# Residue replacements in a nanobody designed against a DUF2442 protein

The target is a bacterial DUF2442 domain-containing protein.

Target sequence: MNPRVKAVKARDDYKLEITFSNGEVGMYDCSPLLNFGVFTELKDKIYFQQARAAHGTVVWPHEQDICPDTSYLDSVKIKKSPNKSLQRTGTKSRASTEFCRSAK

Starting nanobody, numbered sequentially along the chain: QVKLQESGGGLVQPGESLTLSCAVSVRDLTITYLGWYRQAPGKQREMVASINNYGRIGYLDSVKGRFTVSRDNTKNTVKLQMNSLKPEDTAIYYCNAIAEYDDDYLSYWGQGTQVTVSS

All structures and outcomes here are computational predictions, and binding has not been measured.

Candidate 1. The replacement N52->Q lengthens a side chain in the nanobody's CDR2 that rests against target I46. The result is a predicted loss, and the starting design remains the current lead. The variant cannot be placed on the target with confidence, so its contacts are unknown. Glutamine keeps the amide and adds only a methylene group, which suggests that length matters here.

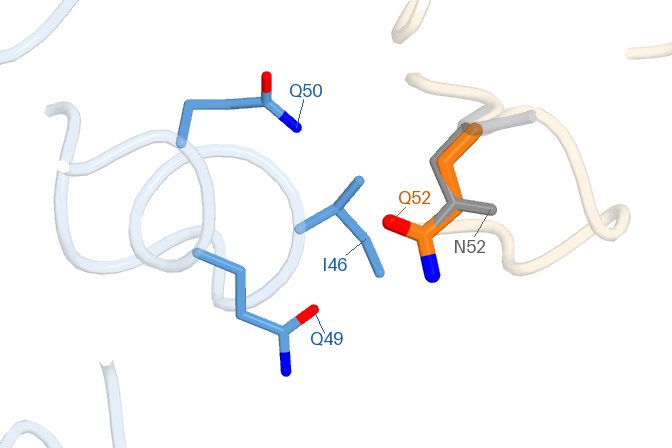
N52->Q overlaid on the lead's pose, with the old side chain gray, the new one orange, and target I46, Q49 and Q50 blue. Here and below, any dashes link polar atoms that lie close in one sampled model; a bond that most other predictions lack is treated as absent in the text.

Candidate 2. In CDR3, Y105->E puts a carboxylate in place of a ring that lies against target Q50, R52 and P61. A loss is predicted, and the tyrosine stays. No reliable binding arrangement emerges. Although glutamate could in principle pair with the target's arginine, it probably cannot make up for the ring's broad packing surface.

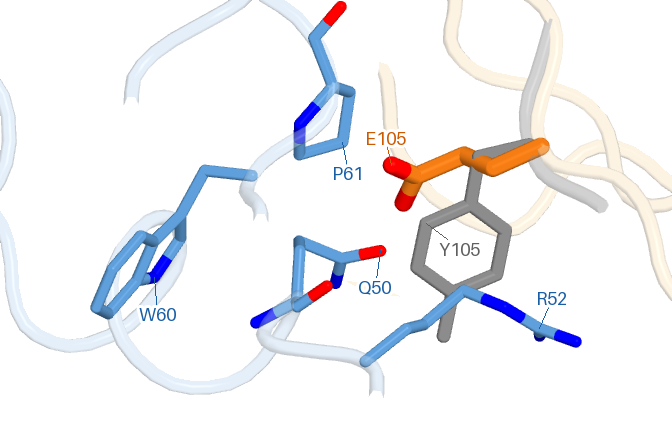
Y105->E overlaid on the lead's pose, beside target Q50, R52, W60 and P61.

Candidate 3. Y105->F removes only the hydroxyl from the same tyrosine, next to target Q50, R52 and P61. This brings a predicted gain, and the candidate becomes the current lead. F105 keeps target R52 and P61, gives up Q50, and adds V59 and W60. Elsewhere, nanobody R56 forms a salt bridge with target D12. A plain aromatic ring likely settles more easily against this largely nonpolar patch, having no hydroxyl to accommodate.

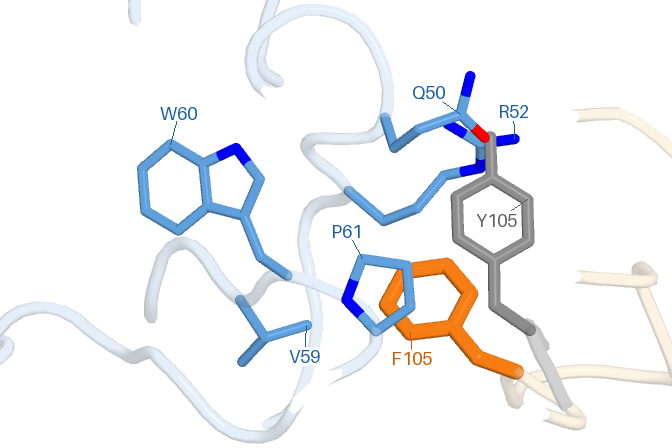
Y105->F among target Q50, R52, V59, W60 and P61.

Candidate 4. T32->I in CDR1 is combined with S107->R in CDR3. The threonine hydrogen-bonds to target Q50 and the serine to target H62. Together they give a large predicted loss, and neither is kept. The complex is too uncertain to read. Isoleucine lacks a hydrogen-bonding side chain, and arginine brings bulk and positive charge near a histidine, so either could be responsible.

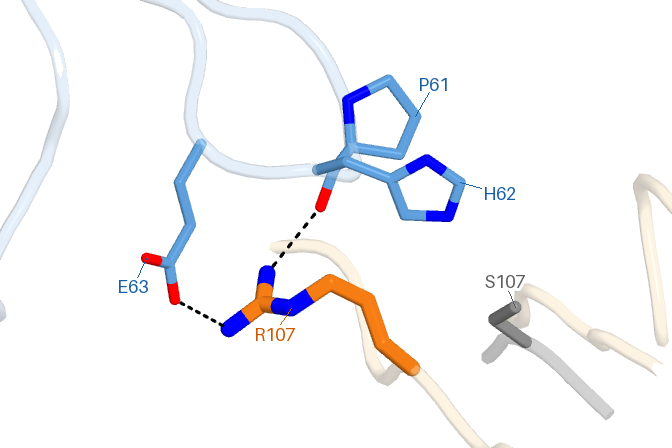
S107->R near target P61, H62 and E63.

Candidate 5. N52->L makes the CDR2 contact with target I46 nonpolar, while I98->T shortens a CDR3 residue that touches target Y47 and P61. The predicted loss is large, leaving the current lead in place. There is no dependable pose to inspect. Leucine may fit poorly where the flat amide sits, or threonine may offer too little nonpolar surface, but the effects cannot be separated.

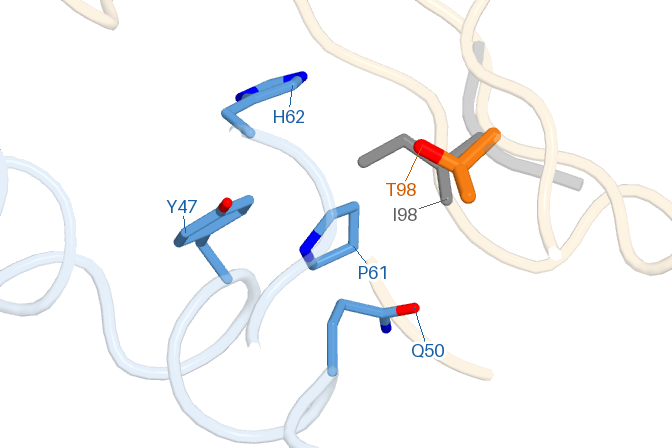
I98->T superimposed on the lead's pose, with target Y47, Q50, P61 and H62.

Candidate 6. T32->Q lengthens the hydrogen-bond partner of target Q50, and N96->D in CDR3 puts a charge on a partner of target H62. The pair is set aside with a predicted loss. How it would sit on the target is unresolved. Both new residues can form hydrogen bonds, so polarity alone seems insufficient: the reach of T32 or the amide donor of N96 may matter.

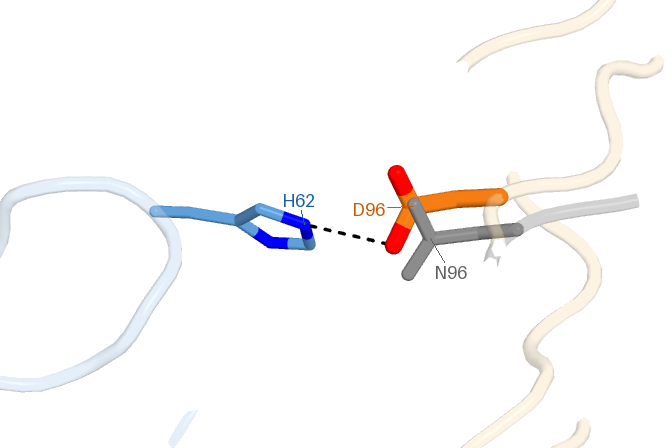
N96->D beside target H62.

Candidate 7. N53->D alters a CDR2 residue that has no consistent contact with the target. The prediction is essentially unchanged, and the current lead keeps its asparagine. Aspartate finds no lasting partner either, which probably explains why the added charge makes so little difference.

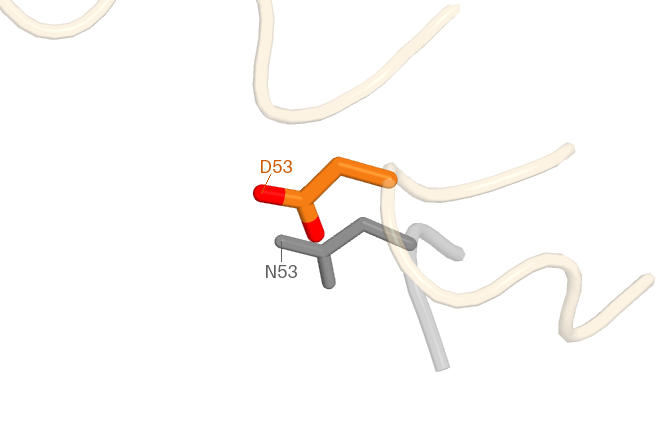
N53->D, with no target residue near enough to draw.

Candidate 8. F105->L removes the ring that meets target R52, V59, W60 and P61, and S107->H enlarges the residue bonded to target H62. A large predicted loss follows, and both replacements are dropped. The nanobody's placement becomes uncertain. Leucine may be unable to cover the patch as a flat ring does, or histidine may crowd target H62.

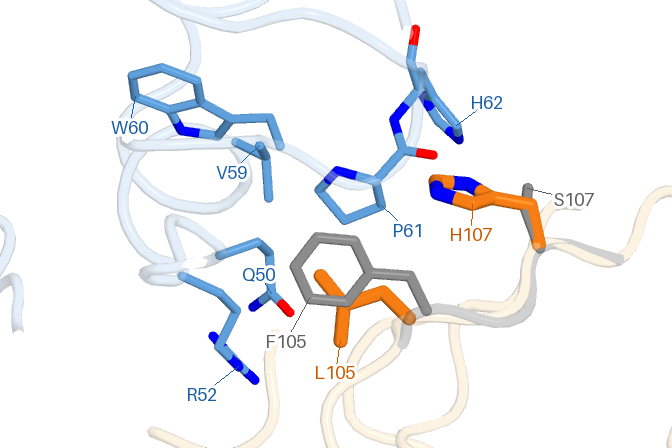
F105->L and S107->H overlaid on the lead's pose, with target Q50, R52, V59, W60, P61 and H62.

Candidate 9. I98->L moves the branch point of the side chain lying against target Y47 and P61. The outcome is a predicted loss, so isoleucine is retained. L98 still touches target P61 but trades Y47 for Q50. Nanobody Y37, R56 and F105 also gain packing against target H62, I46 and Q50, respectively. These contacts do not readily explain the loss, though a difference between two isomers suggests that shape matters at this position.

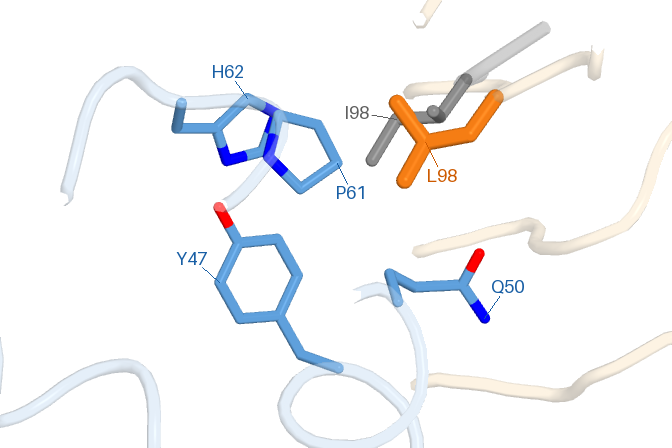
I98->L among target Y47, Q50, P61 and H62.

Candidate 10. Y33->N removes a CDR1 ring spanning target I46, Y47 and Q50. With it, S50->G removes a CDR2 side chain that hydrogen-bonds to target D44 and touches target I46. This candidate shows a large predicted loss and goes no further. No well-defined complex is obtained. Lost ring packing, a lost hydrogen bond and the flexibility of glycine are all plausible causes.

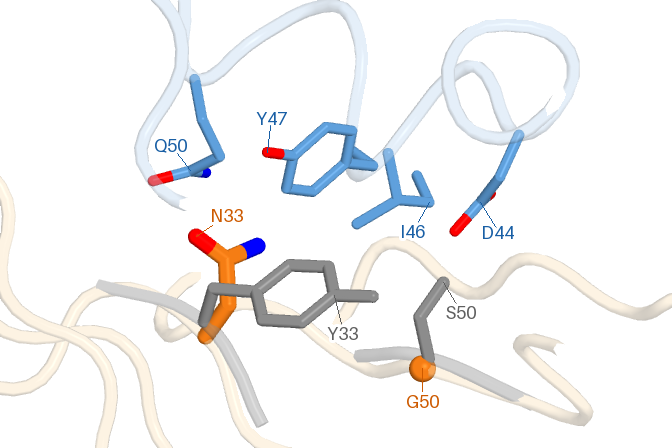
Y33->N and S50->G superimposed on the lead's pose, with target D44, I46, Y47 and Q50.

Candidate 11. S50->P changes the serine beside target D44 and I46, while F105->S shrinks the residue covering target R52, V59, W60 and P61. The prediction is a large loss, and the current lead stands. The new contacts cannot be assigned reliably. Proline lacks the hydroxyl and may distort the backbone, and serine at 105 probably leaves much of the target patch uncovered.

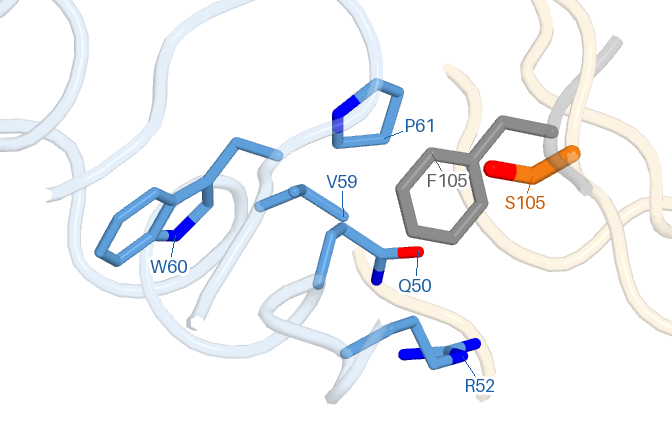
F105->S overlaid on the lead's pose, beside target Q50, R52, V59, W60 and P61.

Candidate 12. I57->T changes a CDR2 residue that only grazes target I46, and S107->D changes the serine bonded to target H62. A predicted gain makes this the current lead, carrying both replacements along with F105. T57 remains marginal, D107 keeps the hydrogen bond, and framework Y37 now leans on target H62. Nanobody R56 loses its salt bridge to target D12, and nanobody I98 no longer packs against target Y47, so neither contact appears essential. A carboxylate may be a better partner for the histidine than a hydroxyl, but neither replacement is tried alone, and the gain belongs to the pair.

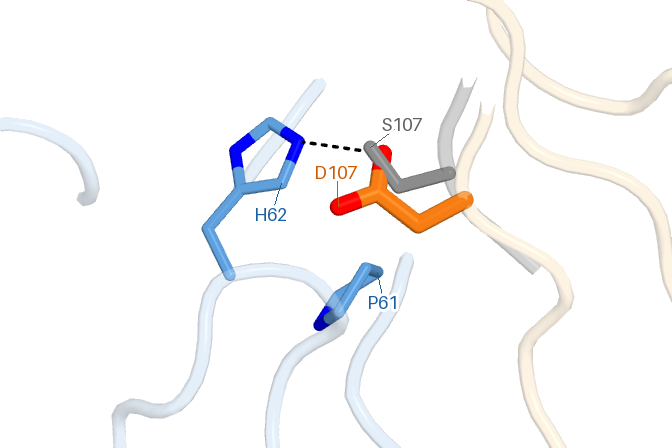
S107->D beside target P61 and H62.

Candidate 13. In CDR3, E100->F substitutes an aromatic ring for a glutamate that only brushes target R52. The predicted gain is large, and F100 joins the current lead. The ring now packs against that arginine. Opposite charges might seem the natural match, but the glutamate was hardly engaged. Arginine also offers a flat guanidinium group and an aliphatic stem, and these likely give phenylalanine a good surface to lie on.

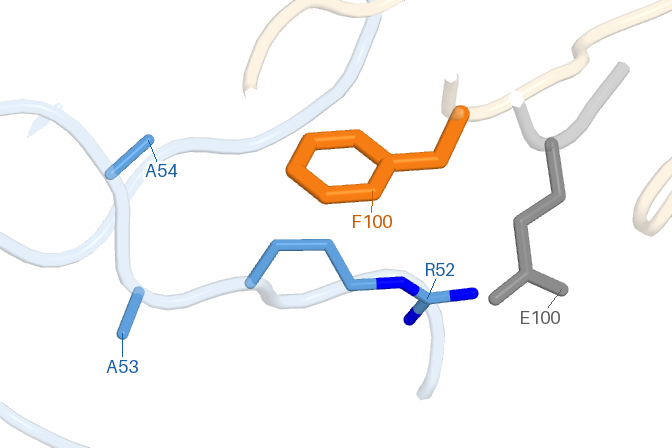
E100->F near target R52, A53 and A54.

Candidate 14. Y33->D and F105->S exchange two rings for small polar groups. The first ring touches target I46, Y47 and Q50, and the second touches target R52, V59, W60 and P61. Neither replacement is carried forward, as the predicted loss is large. The variant has no trustworthy pose. Reduced packing at either site is a likely cause, and aspartate would also bring a charge close to the nonpolar target I46.

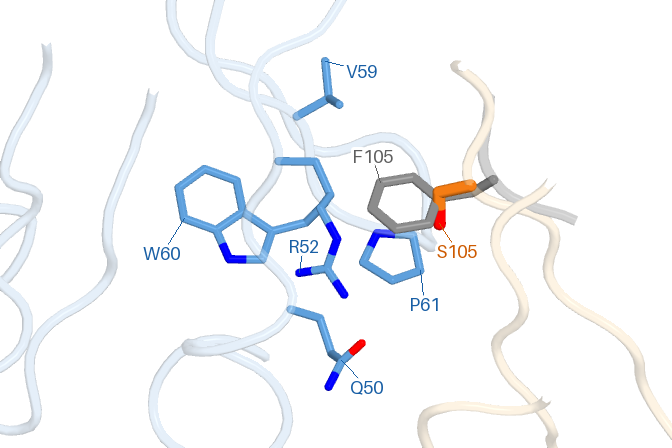
F105->S superimposed on the lead's pose, with target Q50, R52, V59, W60 and P61.

Candidate 15. S50->T adds a methyl group to the serine that bonds to target D44 and rests against target I46. This alone produces a large predicted loss, and serine stays. The binding orientation is no longer clear. Because threonine keeps the hydroxyl, the likely problem is space: its branch may clash with neighbors or turn the hydroxyl away from target D44.

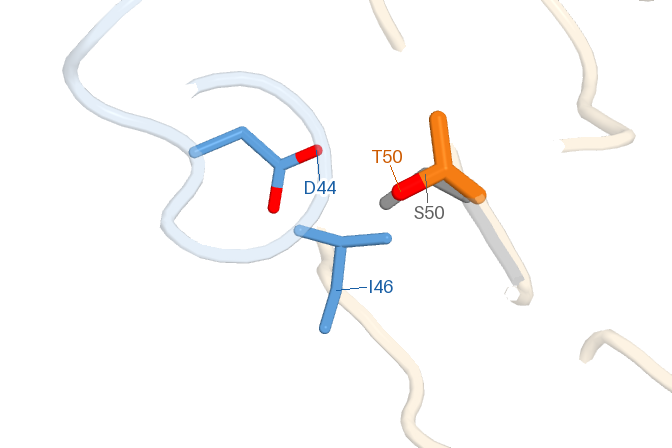
S50->T overlaid on the lead's pose, beside target D44 and I46.

Candidate 16. F105->Y returns the hydroxyl to the ring lying on target R52, V59, W60 and P61. A large loss is predicted, so the current lead keeps phenylalanine. Tyrosine packs against the same residues and adds hydrogen bonds to the backbone of target Q50, R52 and V59, so the contacts alone do not account for the result. Stripping water from the hydroxyl may cost more than those bonds repay. The direction agrees with candidate 3.

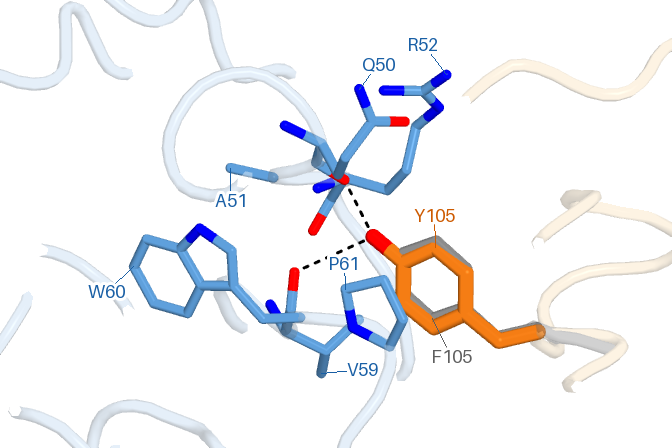
F105->Y among target Q50, A51, R52, V59, W60 and P61.

The best design overall is candidate 13, which carries I57->T, E100->F, Y105->F and S107->D. It shows a large predicted gain over the start, and its interface is modelled with confidence.

Final sequence: QVKLQESGGGLVQPGESLTLSCAVSVRDLTITYLGWYRQAPGKQREMVASINNYGRTGYLDSVKGRFTVSRDNTKNTVKLQMNSLKPEDTAIYYCNAIAFYDDDFLDYWGQGTQVTVSS

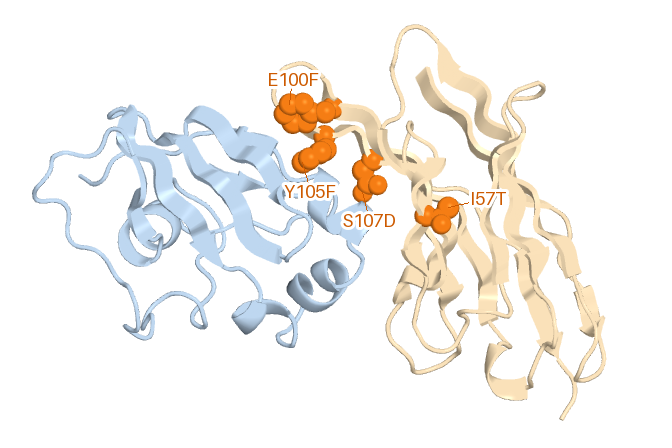
The final complex, with the target pale blue, the nanobody pale orange, and the side chains that differ from the start as orange spheres.

Against this target, the predictions favor phenylalanine at nanobody positions 100 and 105, the first on target R52 and the second across target R52, V59, W60 and P61. Each is supported by a single replacement. Glutamate does worse at both positions despite the nearby arginine, and tyrosine does worse at 105 even when it adds hydrogen bonds.

Around target H62, the favored design supplies short polar partners in N96 and D107, with packing from framework Y37 and W109, although D107 is supported only together with T57. Nanobody Y37 also hydrogen-bonds to target E41. Along target D44 to Q50, nanobody S50 bonds to D44 and nanobody M47 rests against it. Nanobody N52 meets target I46, nanobody Y33 covers target I46, Y47 and Q50, and nanobody T32 bonds to target Q50.

The predictions also favor a close match of shape, with serine over threonine at nanobody position 50, asparagine over glutamine at 52, and isoleucine over leucine at 98. Small polar residues at 33, leucine or serine at 105, bulky residues at 107, and the replacements tried at 32 and 96 are likewise best avoided, though that evidence comes only from paired replacements.